# A nanobody against a polyketide cyclase, swap by swap

The target, a polyketide cyclase from Pseudomonadota: MSVVIGASFDKVYGFLADPANLPLWASGLSRSHLESAGPGDDNTSHWWLEAPVGRVLVRYSRSNPFGVVDHWVVLPDGNEVYVPMRVCSLSGQGCSVVLSLIRQPWMSEEDYERDARWVREDLQRLQQLMAQGT

The starting nanobody: QVQLVESGGGLVQAGDSLRLSCAASGLEINSAEMGWFRQAPGREREFVASISPLGNTEYGTDSVKGRFAISRDNAKNTMYLQMNSLKPEDTAVYYCAAEWRWYGVPPVDYWGQGTQVTVSS

The site combined a hydrophobic patch of target strand (V73, L75, V81, V83), loops around S27 and P52, and a charged helix carrying D115, E121 and D122 alongside W118. The nanobody's CDR3 reached across these features, with CDR1 and CDR2 beside it. Numbering runs sequentially along each chain, rather than by an antibody scheme. All structures and binding changes here were computed, with each variant judged by its modelled interface, and none was measured.

## Round 1: G104H, P106W, Y110G

This variant's predicted affinity was far lower than that of the starting design. Originally, G104 hydrogen-bonded through its backbone to the target's D115, P106 lay against the target's W106, and Y110 both touched the target's P52 and bonded to its backbone. The variant had no reliable placement, so the damage could not be traced to any one swap.

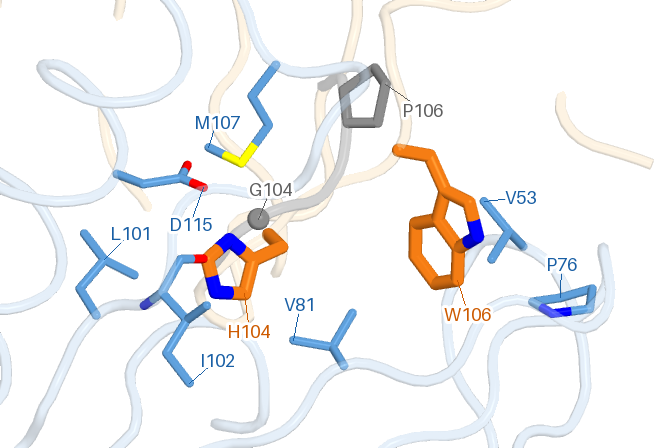
G104H and P106W near the target's V81, L101, M107 and D115, with old side chains gray, new ones orange and target residues blue. The close-ups each come from a single predicted structure, whose polar contacts are dashed; the text follows the consensus of the predictions, so the two can differ.

## Round 2: R101F

In silico, R101F looked like a wash. Phenylalanine kept the contact with the target's W118 but gave up arginine's salt bridge to E121, while the binder's N30 and P53 gained backbone hydrogen bonds to the target's R125. Either the salt bridge mattered little or those gains offset it. The starting design stayed.

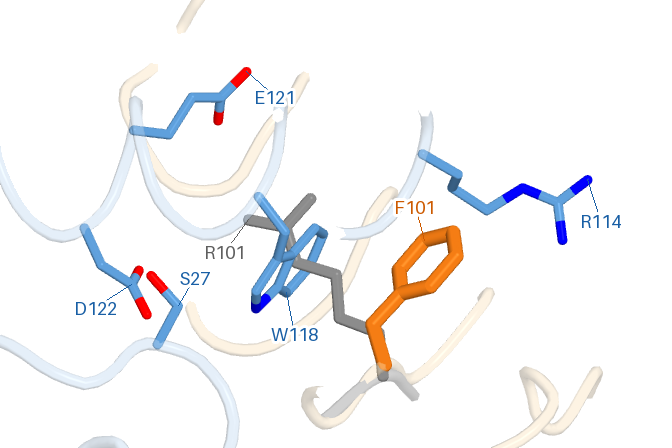
R101F beside the target's R114, W118 and E121.

## Round 3: Y103S, V105F

With these swaps, predicted binding deteriorated. Y103 had rested against the target's V83 and V119 and hydrogen-bonded to D122, whereas serine only grazed the site. F105 extended valine's contact with the target's L75 to V73 and V81. Losing the tyrosine probably outweighed that extra coverage, though neither swap was tried alone.

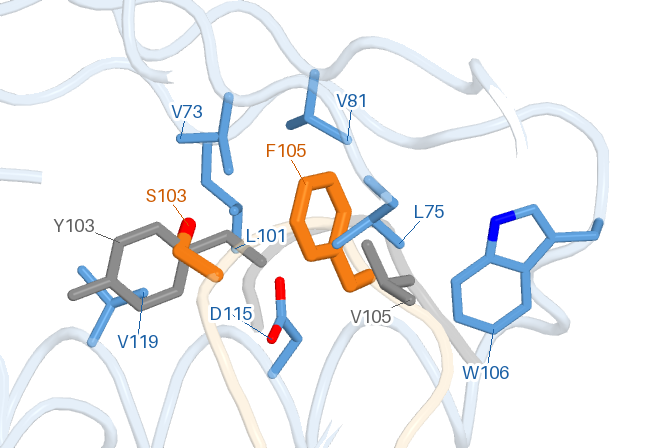
Y103S and V105F among the target's V73, L75, V81 and V119.

## Round 4: V105D, Y110R

Next to the starting design, this variant was predicted to bind far worse. No dependable pose emerged. Aspartate put a charge where valine had met the target's hydrophobic L75, and arginine removed the ring that had lain against the target's P52. Either could plausibly have upset the interface.

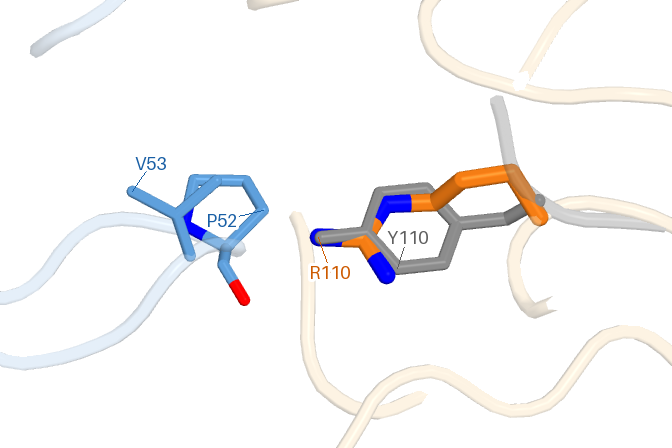
Y110R near the target's P52 and V53, with the variant laid onto the earlier design's pose.

## Round 5: E28P, L54Y

Predicted affinity rose with this pair. P28 touched the target's R31, as glutamate had. The larger change was in CDR2, where leucine had leaned on the target's E121, Q124 and R125. Tyrosine lay against S27, E121, D122 and R125, and hydrogen-bonded to D122 and the backbone of W25.

A ring with a hydrogen-bond donor seems well suited to this polar surface. Proline may also have helped by stiffening CDR1, since the binder's N30 and framework N74 gained backbone hydrogen bonds to the target's S30 and R31, respectively. Both swaps were kept in the best design so far.

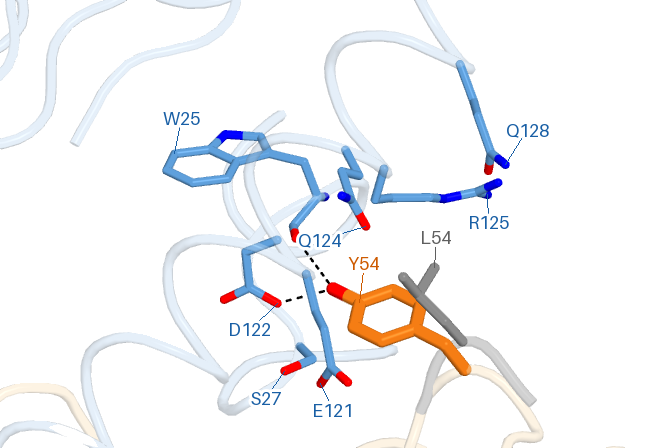
L54Y among the target's W25, S27, E121, D122 and R125.

## Round 6: P106M

Modelled, P106M looked like neither an upgrade nor a downgrade. Methionine met the target's W106 just as proline had, suggesting that the contact needed a nonpolar partner more than a rigid ring. The swap was not kept.

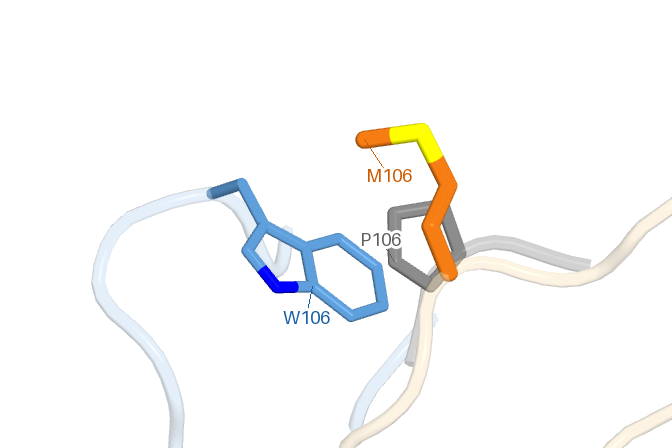
P106M against the target's W106.

## Round 7: R101N, Y103F

Predicted binding fell below that of the best design so far. R101 had by now settled against the target's W118 and uncomfortably near the like-charged R114. Asparagine kept the W118 contact and hydrogen-bonded to D115, which looked harmless. F103 still lay against the target's W118 and V119 but had no hydroxyl to offer D122. That missing bond was the likelier cost, although the pairing left it unproven.

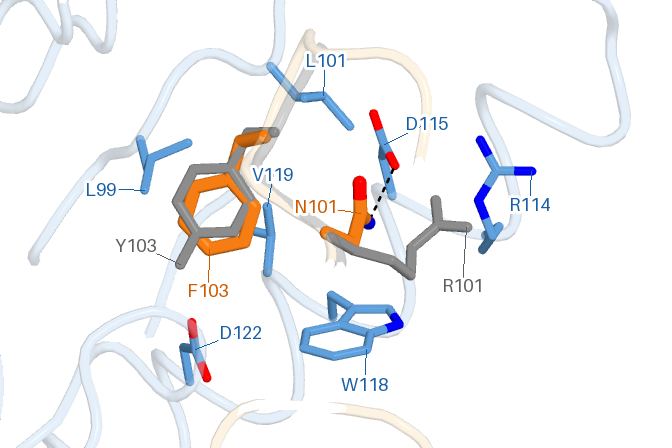
Y103F and R101N near the target's R114, D115, W118, V119 and D122.

## Round 8: N30T

The N30T variant was expected to bind about as well as the best design so far. Asparagine had made a backbone hydrogen bond with the target's S30, and threonine also bonded to that residue. One small polar side chain apparently served as well as the other, and N30 stayed.

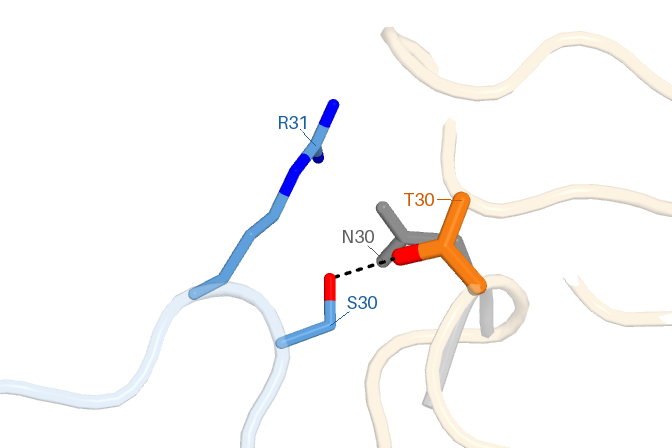
N30T beside the target's S30 and R31.

## Round 9: W102Y

Computed affinity was higher with W102Y. Tryptophan had touched the target's A26, L29, V73 and V81. Tyrosine retained L29 and V73 and added a hydrogen bond to H71, so this largely hydrophobic pocket seemed to reward a smaller ring with a polar tip. The binder's E99 also formed a salt bridge with the target's R114, but that had appeared in round 6 without benefit. Here the gain belonged to a single swap, which was carried forward.

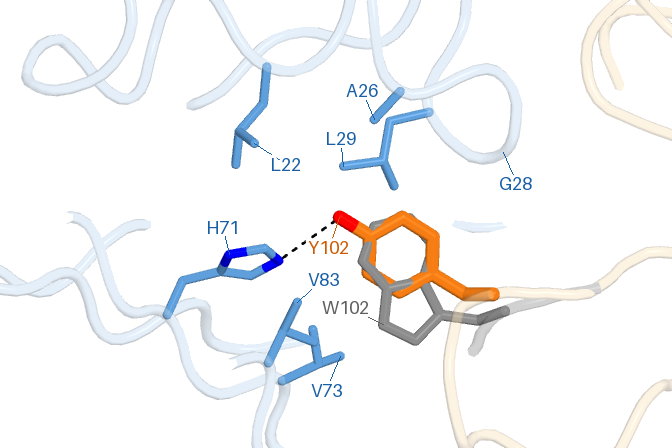
W102Y among the target's L29, H71, V73 and V83.

## Round 10: G104L, Y110N

In the model, this pair looked like a severe downgrade. L104 preserved the backbone bond to the target's D115 and added contacts with V81, L101, I102, Q104 and M107. N110, however, lost tyrosine's hold on the target's P52, and the binder's Y103 slipped away from the target's L99. The new contacts may have reflected crowding, or been too little to make up for losing Y110.

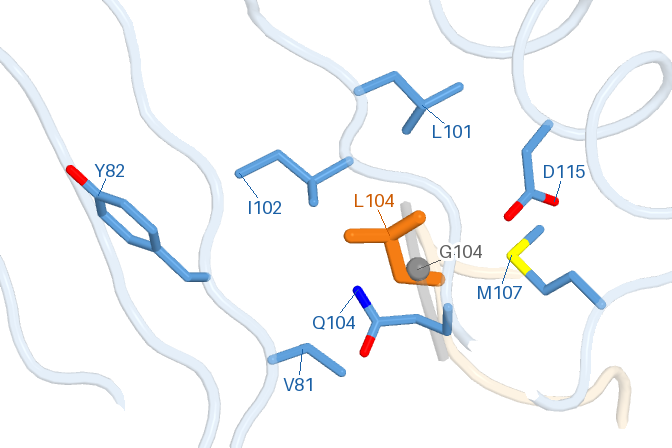
G104L among the target's V81, L101, I102, M107 and D115.

## Round 11: N30T, Y54W, D109Y

Predicted binding improved over the best design so far. W54 kept a hydrogen bond to the target's D122, added one to S27 and reached W118, while leaving R125. T30 bonded to the target's S30, and position 109 made no consistent contact before or after. Elsewhere, the binder's E33 gained salt bridges to the target's R114 and R117.

Since N30T had been neutral earlier, the broader ring at 54 was the most direct explanation, but an indirect effect of D109Y could not be excluded. All three swaps were kept.

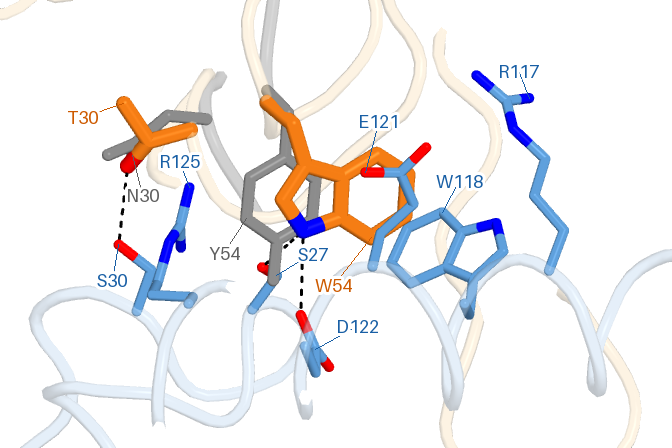
Y54W and N30T near the target's S27, S30, W118, E121 and D122.

## Round 12: S52N, P106V

This variant and the best design so far were predicted to bind about equally well. S52 had only brushed the target's R117, and asparagine found no lasting partner, so there was little to lose. Valine maintained the contact with the target's W106, as methionine had. Neither swap was kept.

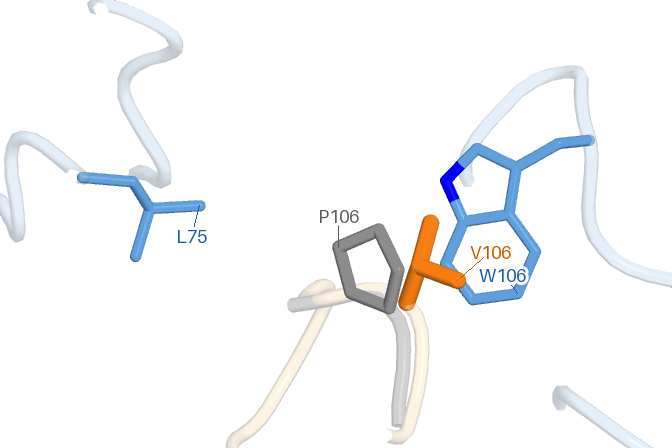
P106V near the target's L75 and W106.

## Round 13: P28G, W100T, G104F

Modelled affinity dropped steeply with these swaps. G28 lost touch with the target's R31. W100 had spanned the target's G28, A51, P52 and V53 and bonded to the G28 backbone, whereas threonine merely skimmed W118. F104 reached the target's V81, V83 and L101, but the whole pose shifted and CDR1 lost other contacts. Removing a large anchor while adding bulk at 104 may have unseated the nanobody.

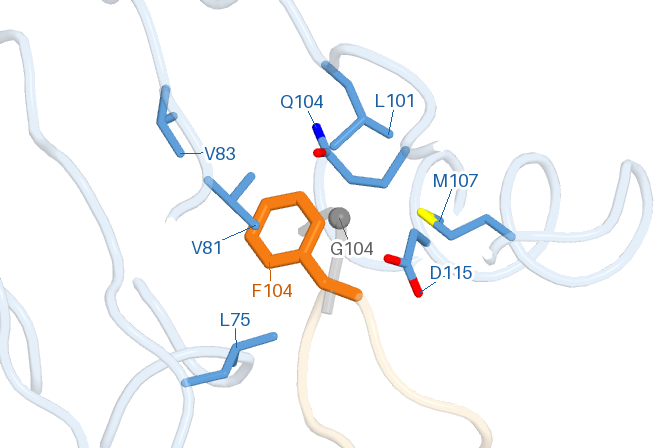
G104F among the target's V81, V83, L101 and D115.

## Round 14: T30G, W54L

In silico, this combination looked like a downgrade. Glycine lost the hydrogen bond to the target's S30. Leucine touched the target's E121 and R125 but surrendered the W118 contact and the bonds to S27 and D122. This fitted a preference for a hydrogen-bonding aromatic at 54, although T30G may have shared the blame.

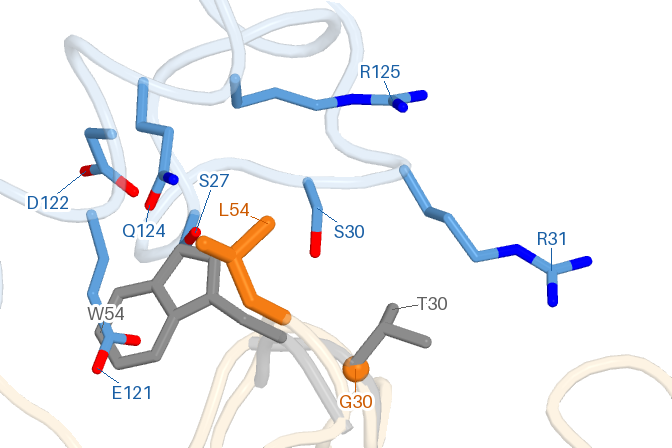
W54L and T30G near the target's S27, S30, E121, D122 and R125.

## Round 15: W100Q, Y102W

Predicted binding weakened relative to the best design so far. Of tryptophan's partners on the target, Q100 retained only P52. W102 reached the target's L22, L49 and A51 but lost the bond to H71, which the binder's Y103 took up instead. CDR1 contacts loosened too. Tyrosine had already outperformed tryptophan at 102, so the decline could not be assigned to W100Q alone.

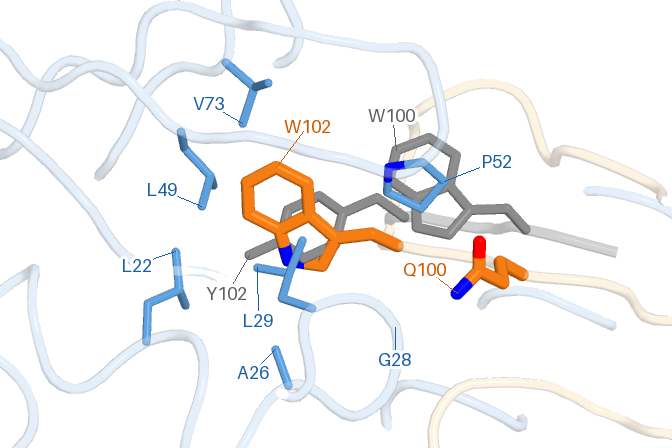
Y102W and W100Q among the target's L22, G28, L29, P52 and V73.

## The best design and what the target wants

The best design overall came from round 11. It carried E28P, N30T, L54W, W102Y and D109Y relative to the start, and was predicted to bind far better, with a confidently modelled interface.

Its sequence: QVQLVESGGGLVQAGDSLRLSCAASGLPITSAEMGWFRQAPGREREFVASISPWGNTEYGTDSVKGRFAISRDNAKNTMYLQMNSLKPEDTAVYYCAAEWRYYGVPPVYYWGQGTQVTVSS

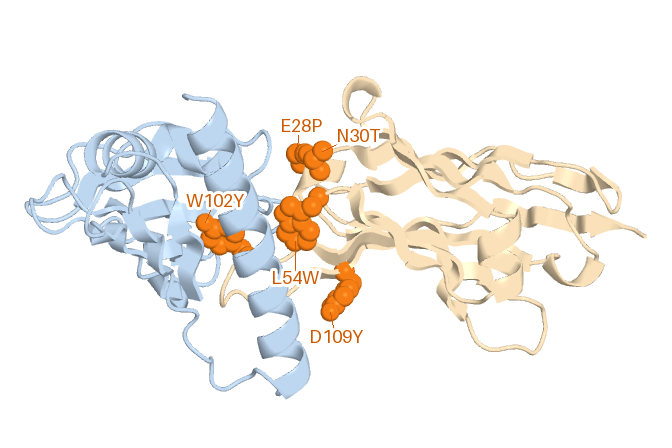
The final complex, with the target pale blue, the binder pale orange and side chains that differ from the start as orange spheres.

The predictions favor aromatic side chains that can also hydrogen-bond. The clearest case is tyrosine at binder position 102, facing the target's H71. Evidence from combined swaps supports tyrosine at 103 and tryptophan at 54, both bonding to the target's D122, and W100 and Y110 against the target's P52 loop.

Around that core, the models favor keeping glycine at binder position 104 and a hydrophobic residue at 105. There is more latitude at 106, where proline, methionine and valine all served, at 30, which took asparagine or threonine, and at 101, which accepted phenylalanine. The binder's acidic E33 and E99 complement the target's R114, though neither was varied.

The changes to avoid are stripping the aromatic anchors and enlarging position 104. Every variant that replaced G104 or Y110 was predicted to bind far worse, always in company with other swaps, and extra hydrophobic contacts did not rescue any design that had lost an anchor.